Engineer: The surface this nanobody covers is a stretch of beta strands with helices and loops alongside, on a pyridoxamine 5'-phosphate oxidase N-terminal domain-containing protein from Actinomycetes.

The target sequence is: MADDTYDPRTLIADSSLGILATIRANGLPQLSPVTTVYDRDADTVLVSMTAGRAKTVNLRRDPRAAVEFTSADGYTWATAEGAVTLTGPGTEPDGPEVDALVEYYRRGAGEHPDWDEYRSVMVSDRRVLMTLHIERVYGEKLR

The starting binder is: DVQLQASGGGSVQAGGSLRLSCVASQNLHGSFYVGWYRQVPGSQRERVALIVFKKIEYAGSVEGRFTISRDNAKNSIYLQMNNLKPEDSAVYYCRALIDDDYWGQGTQVTVSS

Folding the sequences together gives this model.
């Protein structure tokens, strides 16, 4: 049965894979899997994406989004909703846009073995950092 | 467009070892989620091993016997499978979440008793 002591932010913090929902021009949702980092101090969910993807184009037009998380056994889930800001793509490996992607990696994975190469790839791949500013969280633990 | 090419499957006796490889057609620096899955006919595809950032997770049925690794210089993901059992027989698929969700074509592993 549902665990009424459950805090959905626990699953968000413990997860690295979520389903991002963005809004298409025609109003239908667009769903895709994304790798997430939760910043507890800022209460934000961070996602790295490329500038040309549908999700990124949708978010530039309409910053409303949600990310859903489900546990491996399917009995615990959480959704974070809010407004998104997008940072990038950066054109300078040493620039602030790429700095933000470095911090995203550091939070998720720790030190990269070759930061110069990572920074160069972030520029060449036209990487963008999505920051979801959480306005609402809900979810349930059924077991 | 990214392609994942899985290889290294084959037939072995129980107790044997195999090493699966998965080569991506472009760099994996943007891929923070890589893994191996397997499927027998008539069953759902199941997770075997994942690397998510620096965290490694295994299905309980393979823990201690299988090791996932990655080599970004070779754009490759590996699964070392030791002490194989007939229950490990399946098609094994690699997965990488780069700028989209990509799957390899599969490689057959057959373990005979």
């Amino acid at each position: 049965m549902a665990d009424d002591t459950y805090d959905p932010r626990t699953l968000i913090a413990d997860s690295s894979l979520g389903i991002l929902a963005t809004i298409r021009a025609n109003g239908l949702p667009q769903l895709s899997p994304v790798t997430t980092v939760y910043d507890r101090d800022a209460d934000t969910v961070l996602v790295s994406m490329t500038a040309g993807r549908a999700k990124t184009v949708n978010l530039r037009r309409d910053p409303r989004a949600a990310v859903e998380f489900t546990s491996a056994d399917g009995y615990t889930w959480a959704t974070a909703e809010g407004a998104v800001t997008l940072t990038g793509p950066g054109t300078e490996p040493d620039g602030p846009e790429v700095d933000a992607l470095v911090e995203y990696y550091r939070r998720g994975a720790g030190e990269h073995p070759d930061w110069d190469e990572y920074r160069s790839v972030m520029v060449s791949d036209r990487r963008v950092l999505m920051t979801l500013h959480i306005e609402r969280v809900y979810g349930e633990k059924l077991r | 467009d990214v392609q994942l090419q899985a290889s290294g499957g084959g037939s072995v006796q129980a107790g044997g070892s195999l090493r699966l490889s998965c080569v991506a057609s472009q760099n994996l620096h943007g891929s923070f989620y890589v893994g191996w899955y397997r499927q027998v006919p008539g069953s759902q595809r199941e997770r075997v091993a994942l690397i998510v950032f620096k965290k490694i997770e295994y299905a309980g049925s393979v823990e201690g016997r299988f090791t996932i690794s990655r080599d970004n210089a070779k754009n490759s993901i590996y699964l070392q499978m030791n002490n194989l059992k007939p229950e490990d027989s399946a098609v094994y698929y690699c997965r990488a979440l780069i700028d989209d969700d990509y799957w390899g074509q599969g490689t057959q592993v057959t373990v005979s008793s």

Numbering is sequential along each chain and follows no antibody scheme. How does the binder sit?

Analyst: CDR1 lies against the target's helical residues Tyr104, Tyr105, Glu117 and Val121. CDR2 sets Phe53 between strand and helix, near target Val37 and Gly108. CDR3 reaches target Pro33, Thr50, Arg53 and Arg127. All the structures and outcomes here are computed predictions, with no experiment to confirm them.

Engineer: Call the best design so far the parent sequence. What happens when binder asparagine 27, in CDR1, goes to leucine?

Analyst: The edit is predicted to be deleterious. Asn27 only grazes target Val121 and Asp125, yet with leucine the model cannot place the binder with confidence. A polar amide may suit the neighboring acid better than a hydrocarbon does, though there is no reliable structure to support that. Asn27 stays.

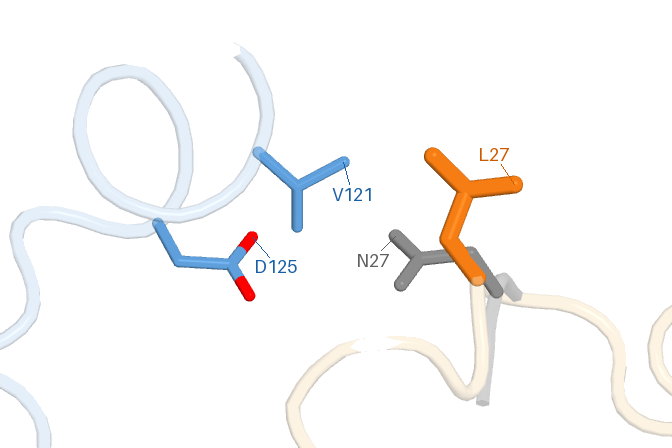
Asparagine 27 to leucine near target Val121 and Asp125, with the old side chain in gray, the new one in orange and target residues in blue. The close-ups each come from a single predicted structure, whose polar contacts are dashed; a bond that most other predictions lack is treated as absent in the text.

Engineer: What about valine 52 to leucine, in CDR2?

Analyst: That design is far more likely to bind, by the model, and becomes the parent sequence. Both side chains rest against target Ser16, while elsewhere binder Tyr102 gains a hydrogen bond to target Arg53. The longer leucine may fill the space better or shift how the loops settle, but its own contacts don't explain so large a gain.

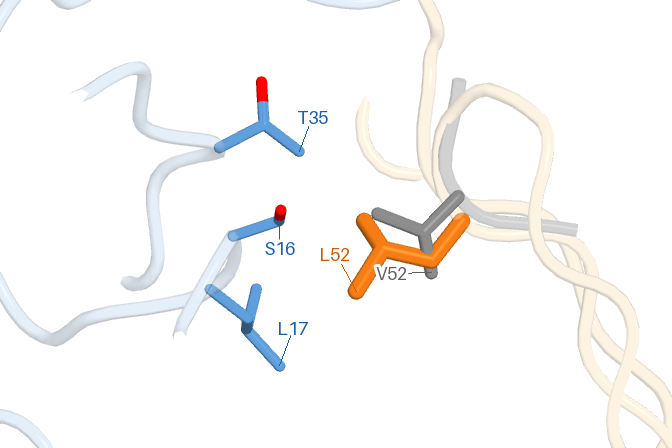
Valine 52 to leucine, beside target Ser16, Leu17 and Thr35.

Engineer: This step pairs two CDR1 edits, histidine 29 to isoleucine and phenylalanine 32 to methionine. How does it fare?

Analyst: It is predicted to stabilize the complex, and both edits are carried forward. His29 hydrogen bonds to target His112 and Glu117 and lies against Glu117 and Val121. Isoleucine gives up those bonds, keeps the packing and adds target Tyr118, which suggests that this helix face accepts nonpolar contact well. Met32 retains target Thr35 and Tyr105 but loses the ring's contact with Tyr104. Since the edits come together, neither can take the credit alone.

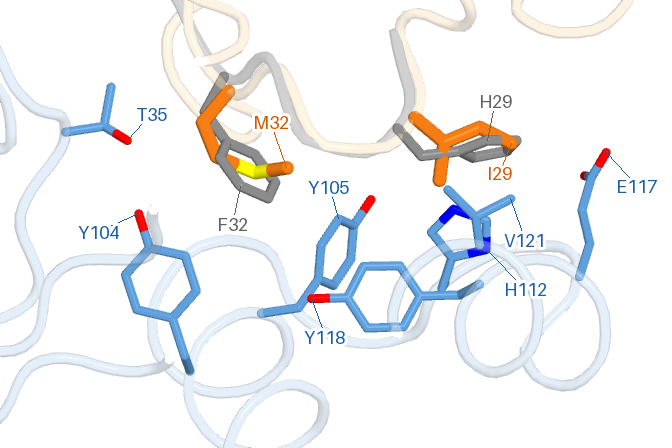
Histidine 29 to isoleucine and phenylalanine 32 to methionine, with target Thr35, Tyr104, Tyr105, His112, Glu117, Tyr118 and Val121.

Engineer: And lysine 54 to valine in CDR2, with aspartate 99 to tyrosine in CDR3?

Analyst: The pair is predicted to be strongly deleterious and is dropped. In the parent sequence, Lys54 touches target Ala109, while Asp99 sits against target Thr50 and Arg53 and makes a backbone hydrogen bond to target Lys55. The variant has no dependable bound structure. Replacing a small acid with a bulky ring beside basic residues is a plausible cause, but losing the lysine could matter too.

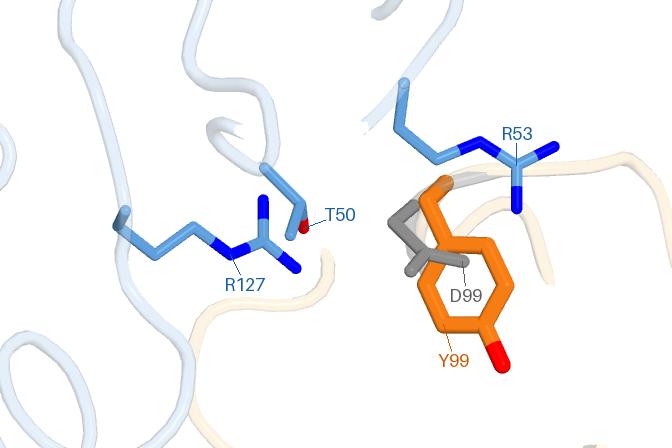
Aspartate 99 to tyrosine, near target Thr50, Arg53 and Arg127.

Engineer: What does glycine 30 to asparagine do in CDR1?

Analyst: By the model, it makes the design less likely to bind, so glycine stays. Gly30 just brushes target Arg127. Asparagine presses against both Arg127 and target Met122, and binder Ile29 picks up target His112. More contact need not mean a better fit: the amide may be partly buried without a hydrogen bond partner, or it may crowd the loop.

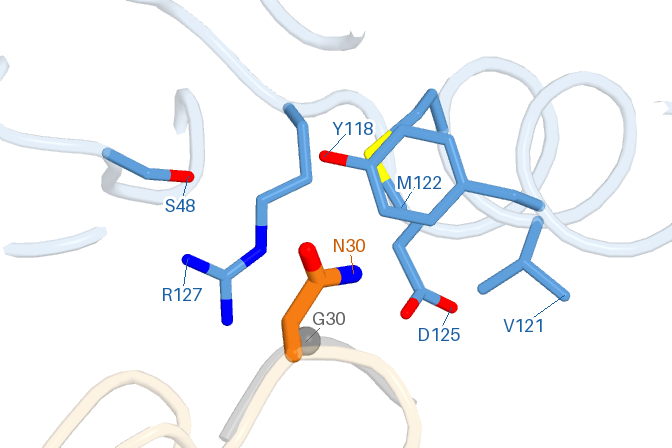
Glycine 30 to asparagine, among target residues including Met122, Asp125 and Arg127.

Engineer: And glycine 30 to alanine?

Analyst: That is predicted to be about neutral, and the parent sequence keeps glycine. The added methyl group rests on target Arg127. Taken with the asparagine result, this suggests room for a very small side chain, with little to gain from filling it.

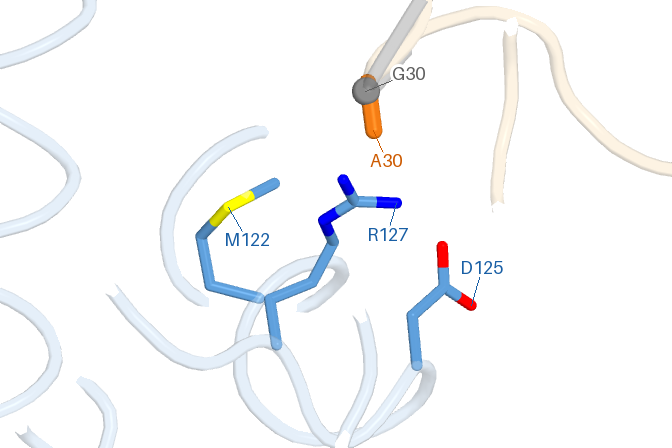
Glycine 30 to alanine, beside target Met122, Asp125 and Arg127.

Engineer: How does leucine 97 to arginine, in CDR3, turn out?

Analyst: It is predicted to destabilize the complex greatly, so leucine remains. Either residue contacts target Pro33, but the surroundings rearrange. Binder Ile29 loses target Val121, binder Met32 trades target Thr35 for Gly108, and binder Asn27 exchanges a hydrogen bond it now has with target Asp125 for contact with Val121. A new hydrogen bond from binder Asp99 to the backbone of target Thr50 does not compensate. A long, charged side chain probably fits poorly against the nonpolar proline and disturbs the seating of CDR1.

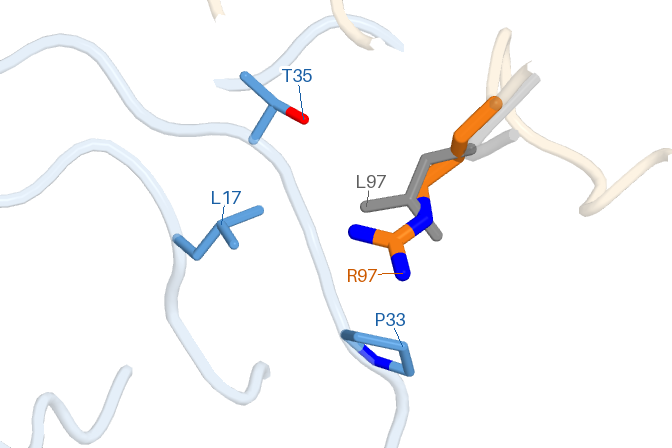
Leucine 97 to arginine, with target Leu17, Pro33 and Thr35.

Engineer: In CDR2, what comes of phenylalanine 53 to histidine?

Analyst: The model makes this design far less likely to bind, and it is set aside. Phe53 nestles among target Ser16, Thr35, Thr36, Val37, Tyr104, Gly108 and Ala109. Histidine hydrogen bonds to the Ser16 side chain and to the backbones of Ser16, Thr36 and Gly108, but its packing shrinks to Ser16 and Gly108. CDR1 gains some contacts, while binder Ile98 loses its backbone hydrogen bond to target Arg127. The new polar bonds apparently cannot repay the loss of a well-buried hydrophobic ring.

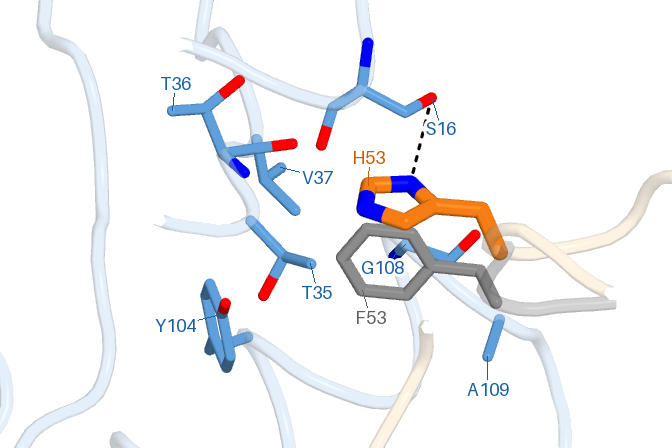
Phenylalanine 53 to histidine, among target Ser16, Thr35, Thr36, Val37, Tyr104, Gly108 and Ala109.

Engineer: Take isoleucine 98 to tryptophan together with aspartate 99 to glutamine, both in CDR3.

Analyst: This step is predicted to be highly deleterious, and neither edit is kept. The parent's Ile98 holds target Arg127 through a backbone hydrogen bond, with binder Asp99 lying against target Thr50 and Arg53. No trustworthy placement emerges for the variant. Tryptophan adds bulk and glutamine removes a negative charge, and either could unsettle the loop.

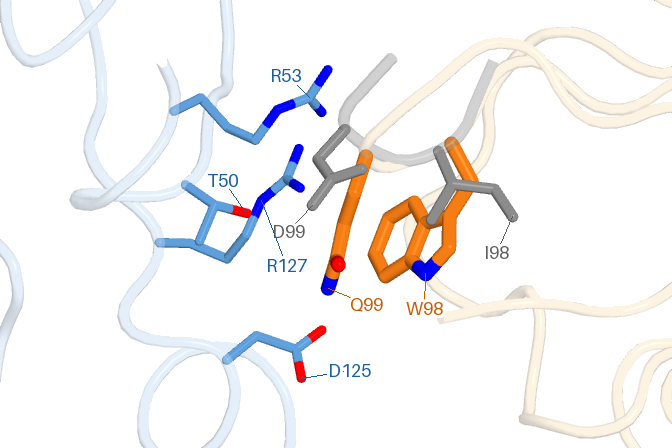
Isoleucine 98 to tryptophan and aspartate 99 to glutamine, near target Thr50, Arg53, Asp125 and Arg127.

Engineer: What about aspartate 99 to leucine on its own?

Analyst: It is predicted to destabilize the complex severely, so aspartate stays. Leucine still touches target Thr50, but the contact with target Arg53 and the backbone hydrogen bond to target Lys55 disappear. This edit isolates the position. Leucine branches much as aspartate does, so the likely lesson is that this basic patch prefers a negative, polar partner.

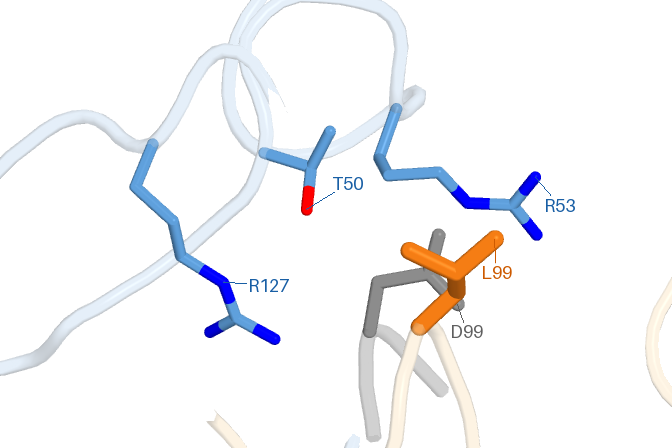
Aspartate 99 to leucine, beside target Thr50, Arg53 and Arg127.

Engineer: How do tyrosine 33 to isoleucine in CDR1 and tyrosine 102 to proline in CDR3 do together?

Analyst: They leave the design much less likely to bind, by the model, and the parent sequence stands. Tyr33 leans on target Leu17, and Tyr102 by now only skims target Arg53. The variant's position on the target is too uncertain to read contacts from. Proline restricts the backbone and removes an amide hydrogen, so it might distort CDR3, but its effect can't be separated from the isoleucine's.

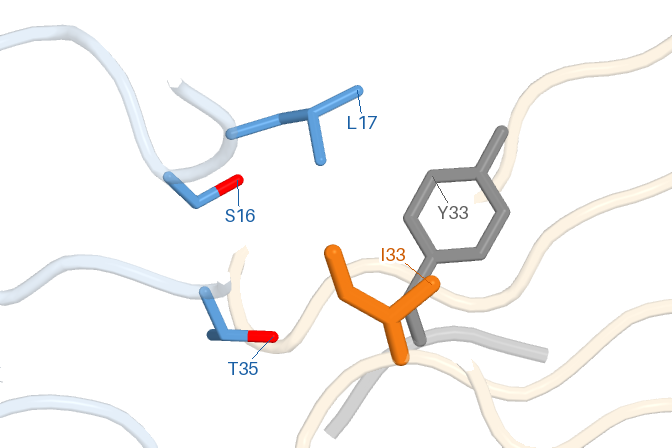
Tyrosine 33 to isoleucine, with target Ser16, Leu17 and Thr35.

Engineer: And leucine 52 to glycine in CDR2, plus aspartate 99 to glutamate in CDR3?

Analyst: That combination is predicted to be very deleterious and is discarded. It yields no reliable complex. Glycine removes the side chain that meets target Ser16, while glutamate keeps the charge near target Arg53 but carries it one carbon farther out. Position 52 has already proved sensitive in the model, so this step doesn't show whether glutamate alone would be tolerated.

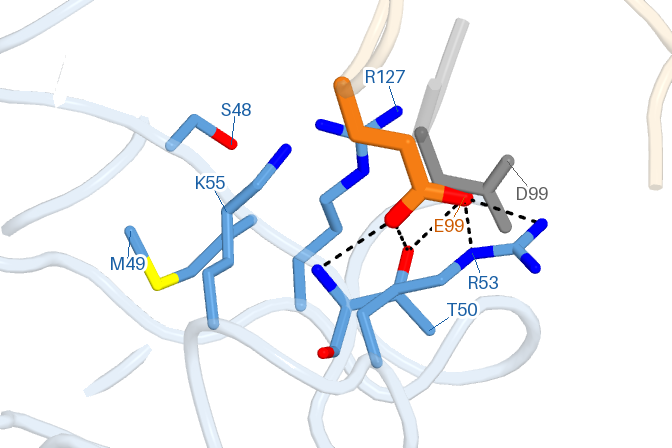
Aspartate 99 to glutamate, among target residues including Thr50, Arg53, Lys55 and Arg127.

Engineer: What is the effect of methionine 32 to leucine, in CDR1?

Analyst: It is predicted to destabilize the complex by a wide margin, and methionine is retained. Leucine keeps target Tyr105 and gains Tyr104 but lets go of target Thr35, and binder Phe53 loses target Thr36. Both methionine and the original phenylalanine reach Thr35, so the shorter, branched leucine may be unable to bridge helix and strand.

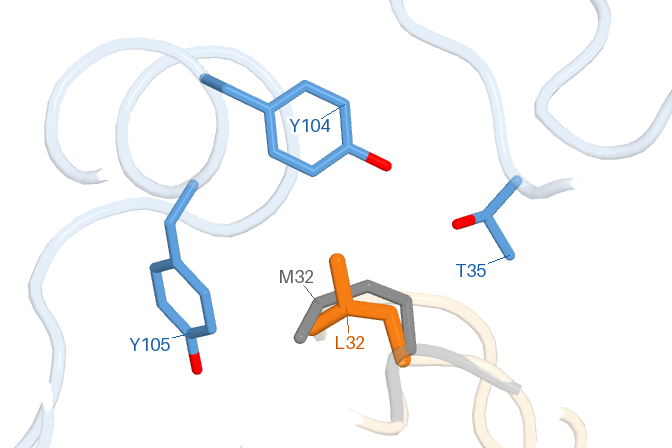
Methionine 32 to leucine, beside target Thr35, Tyr104 and Tyr105.

Engineer: How about tyrosine 33 to leucine in CDR1, with isoleucine 56 to threonine in CDR2?

Analyst: The pair is predicted to be beneficial, and both edits enter the parent sequence. Leu33 lies on target Leu17 as the tyrosine does, and binder Leu97 gains contact with target Val34. Neither residue at position 56 touches the target consistently. Leucine may fit Leu17 more compactly, or threonine may suit its place in the loop better, but the contacts don't settle which edit matters.

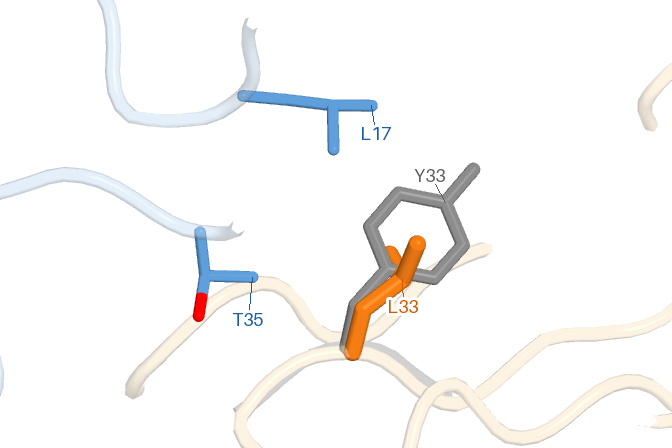
Tyrosine 33 to leucine, with target Leu17 and Thr35.

Engineer: What happens with isoleucine 29 to phenylalanine in CDR1 and phenylalanine 53 to tryptophan in CDR2?

Analyst: By the model, the result is far less likely to bind, and neither edit is adopted. Phe29 keeps target Glu117, Tyr118 and Val121 and adds His112. Trp53 hydrogen bonds to the backbone of target Ser16 but no longer packs against Ser16 or target Thr36. Binder Asp99 also gains a hydrogen bond to target Thr50. The larger rings may crowd their sites, though the contacts hardly account for so large a drop, and neither edit can be singled out.

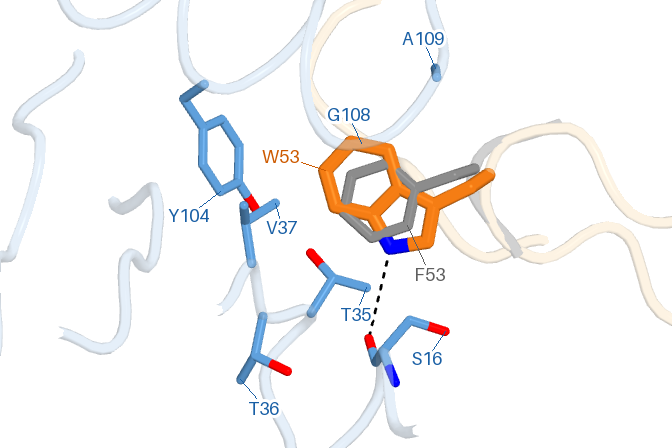
Phenylalanine 53 to tryptophan, among target Ser16, Thr35, Thr36, Val37, Tyr104, Gly108 and Ala109.

Engineer: Which design comes out best overall?

Analyst: It carries histidine 29 to isoleucine, phenylalanine 32 to methionine, tyrosine 33 to leucine, valine 52 to leucine and isoleucine 56 to threonine. The model is confident of its interface and finds it far more likely to bind than the starting design.

Its sequence is: DVQLQASGGGSVQAGGSLRLSCVASQNLIGSMLVGWYRQVPGSQRERVALILFKKTEYAGSVEGRFTISRDNAKNSIYLQMNNLKPEDSAVYYCRALIDDDYWGQGTQVTVSS

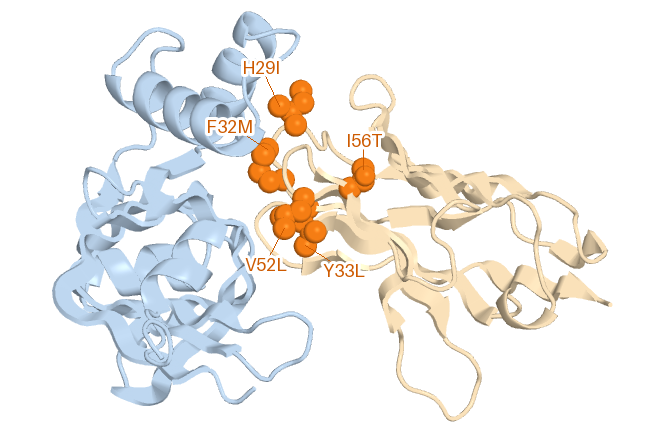
The whole final complex, with the target in pale blue, the binder in pale orange and the side chains that differ from the start as orange spheres.

Engineer: So what does this target want from a binder?

Analyst: The predictions favor a closely fitted hydrophobic center. Binder position 53 carries the broadest contact and prefers phenylalanine, lodged between the target's strand at Thr35 to Val37 and its helix at Tyr104 to Ala109. Around it, they favor Leu52 against target Ser16, Met32 spanning target Thr35 and Tyr105, and Leu97 on target Pro33 and Val34. Binder Ile29 along target Glu117, Tyr118 and Val121 also fits, as does binder Leu33 on target Leu17, though each is supported only as half of a pair.

At the polar edge, they favor Asp99 beside target Arg53, where the final model also keeps a salt bridge from binder Asp100. Binder Asn27 hydrogen bonds to target Asp125, and the backbone of binder Ile98 to target Arg127. Position 30 is best kept as small as glycine or alanine.

The predictions argue against leucine at 27, 32 or 99, arginine at 97, histidine at 53, and enlarging 29 and 53 together. Above all, they favor preserving the packing around binder Phe53 over trading it for extra hydrogen bonds.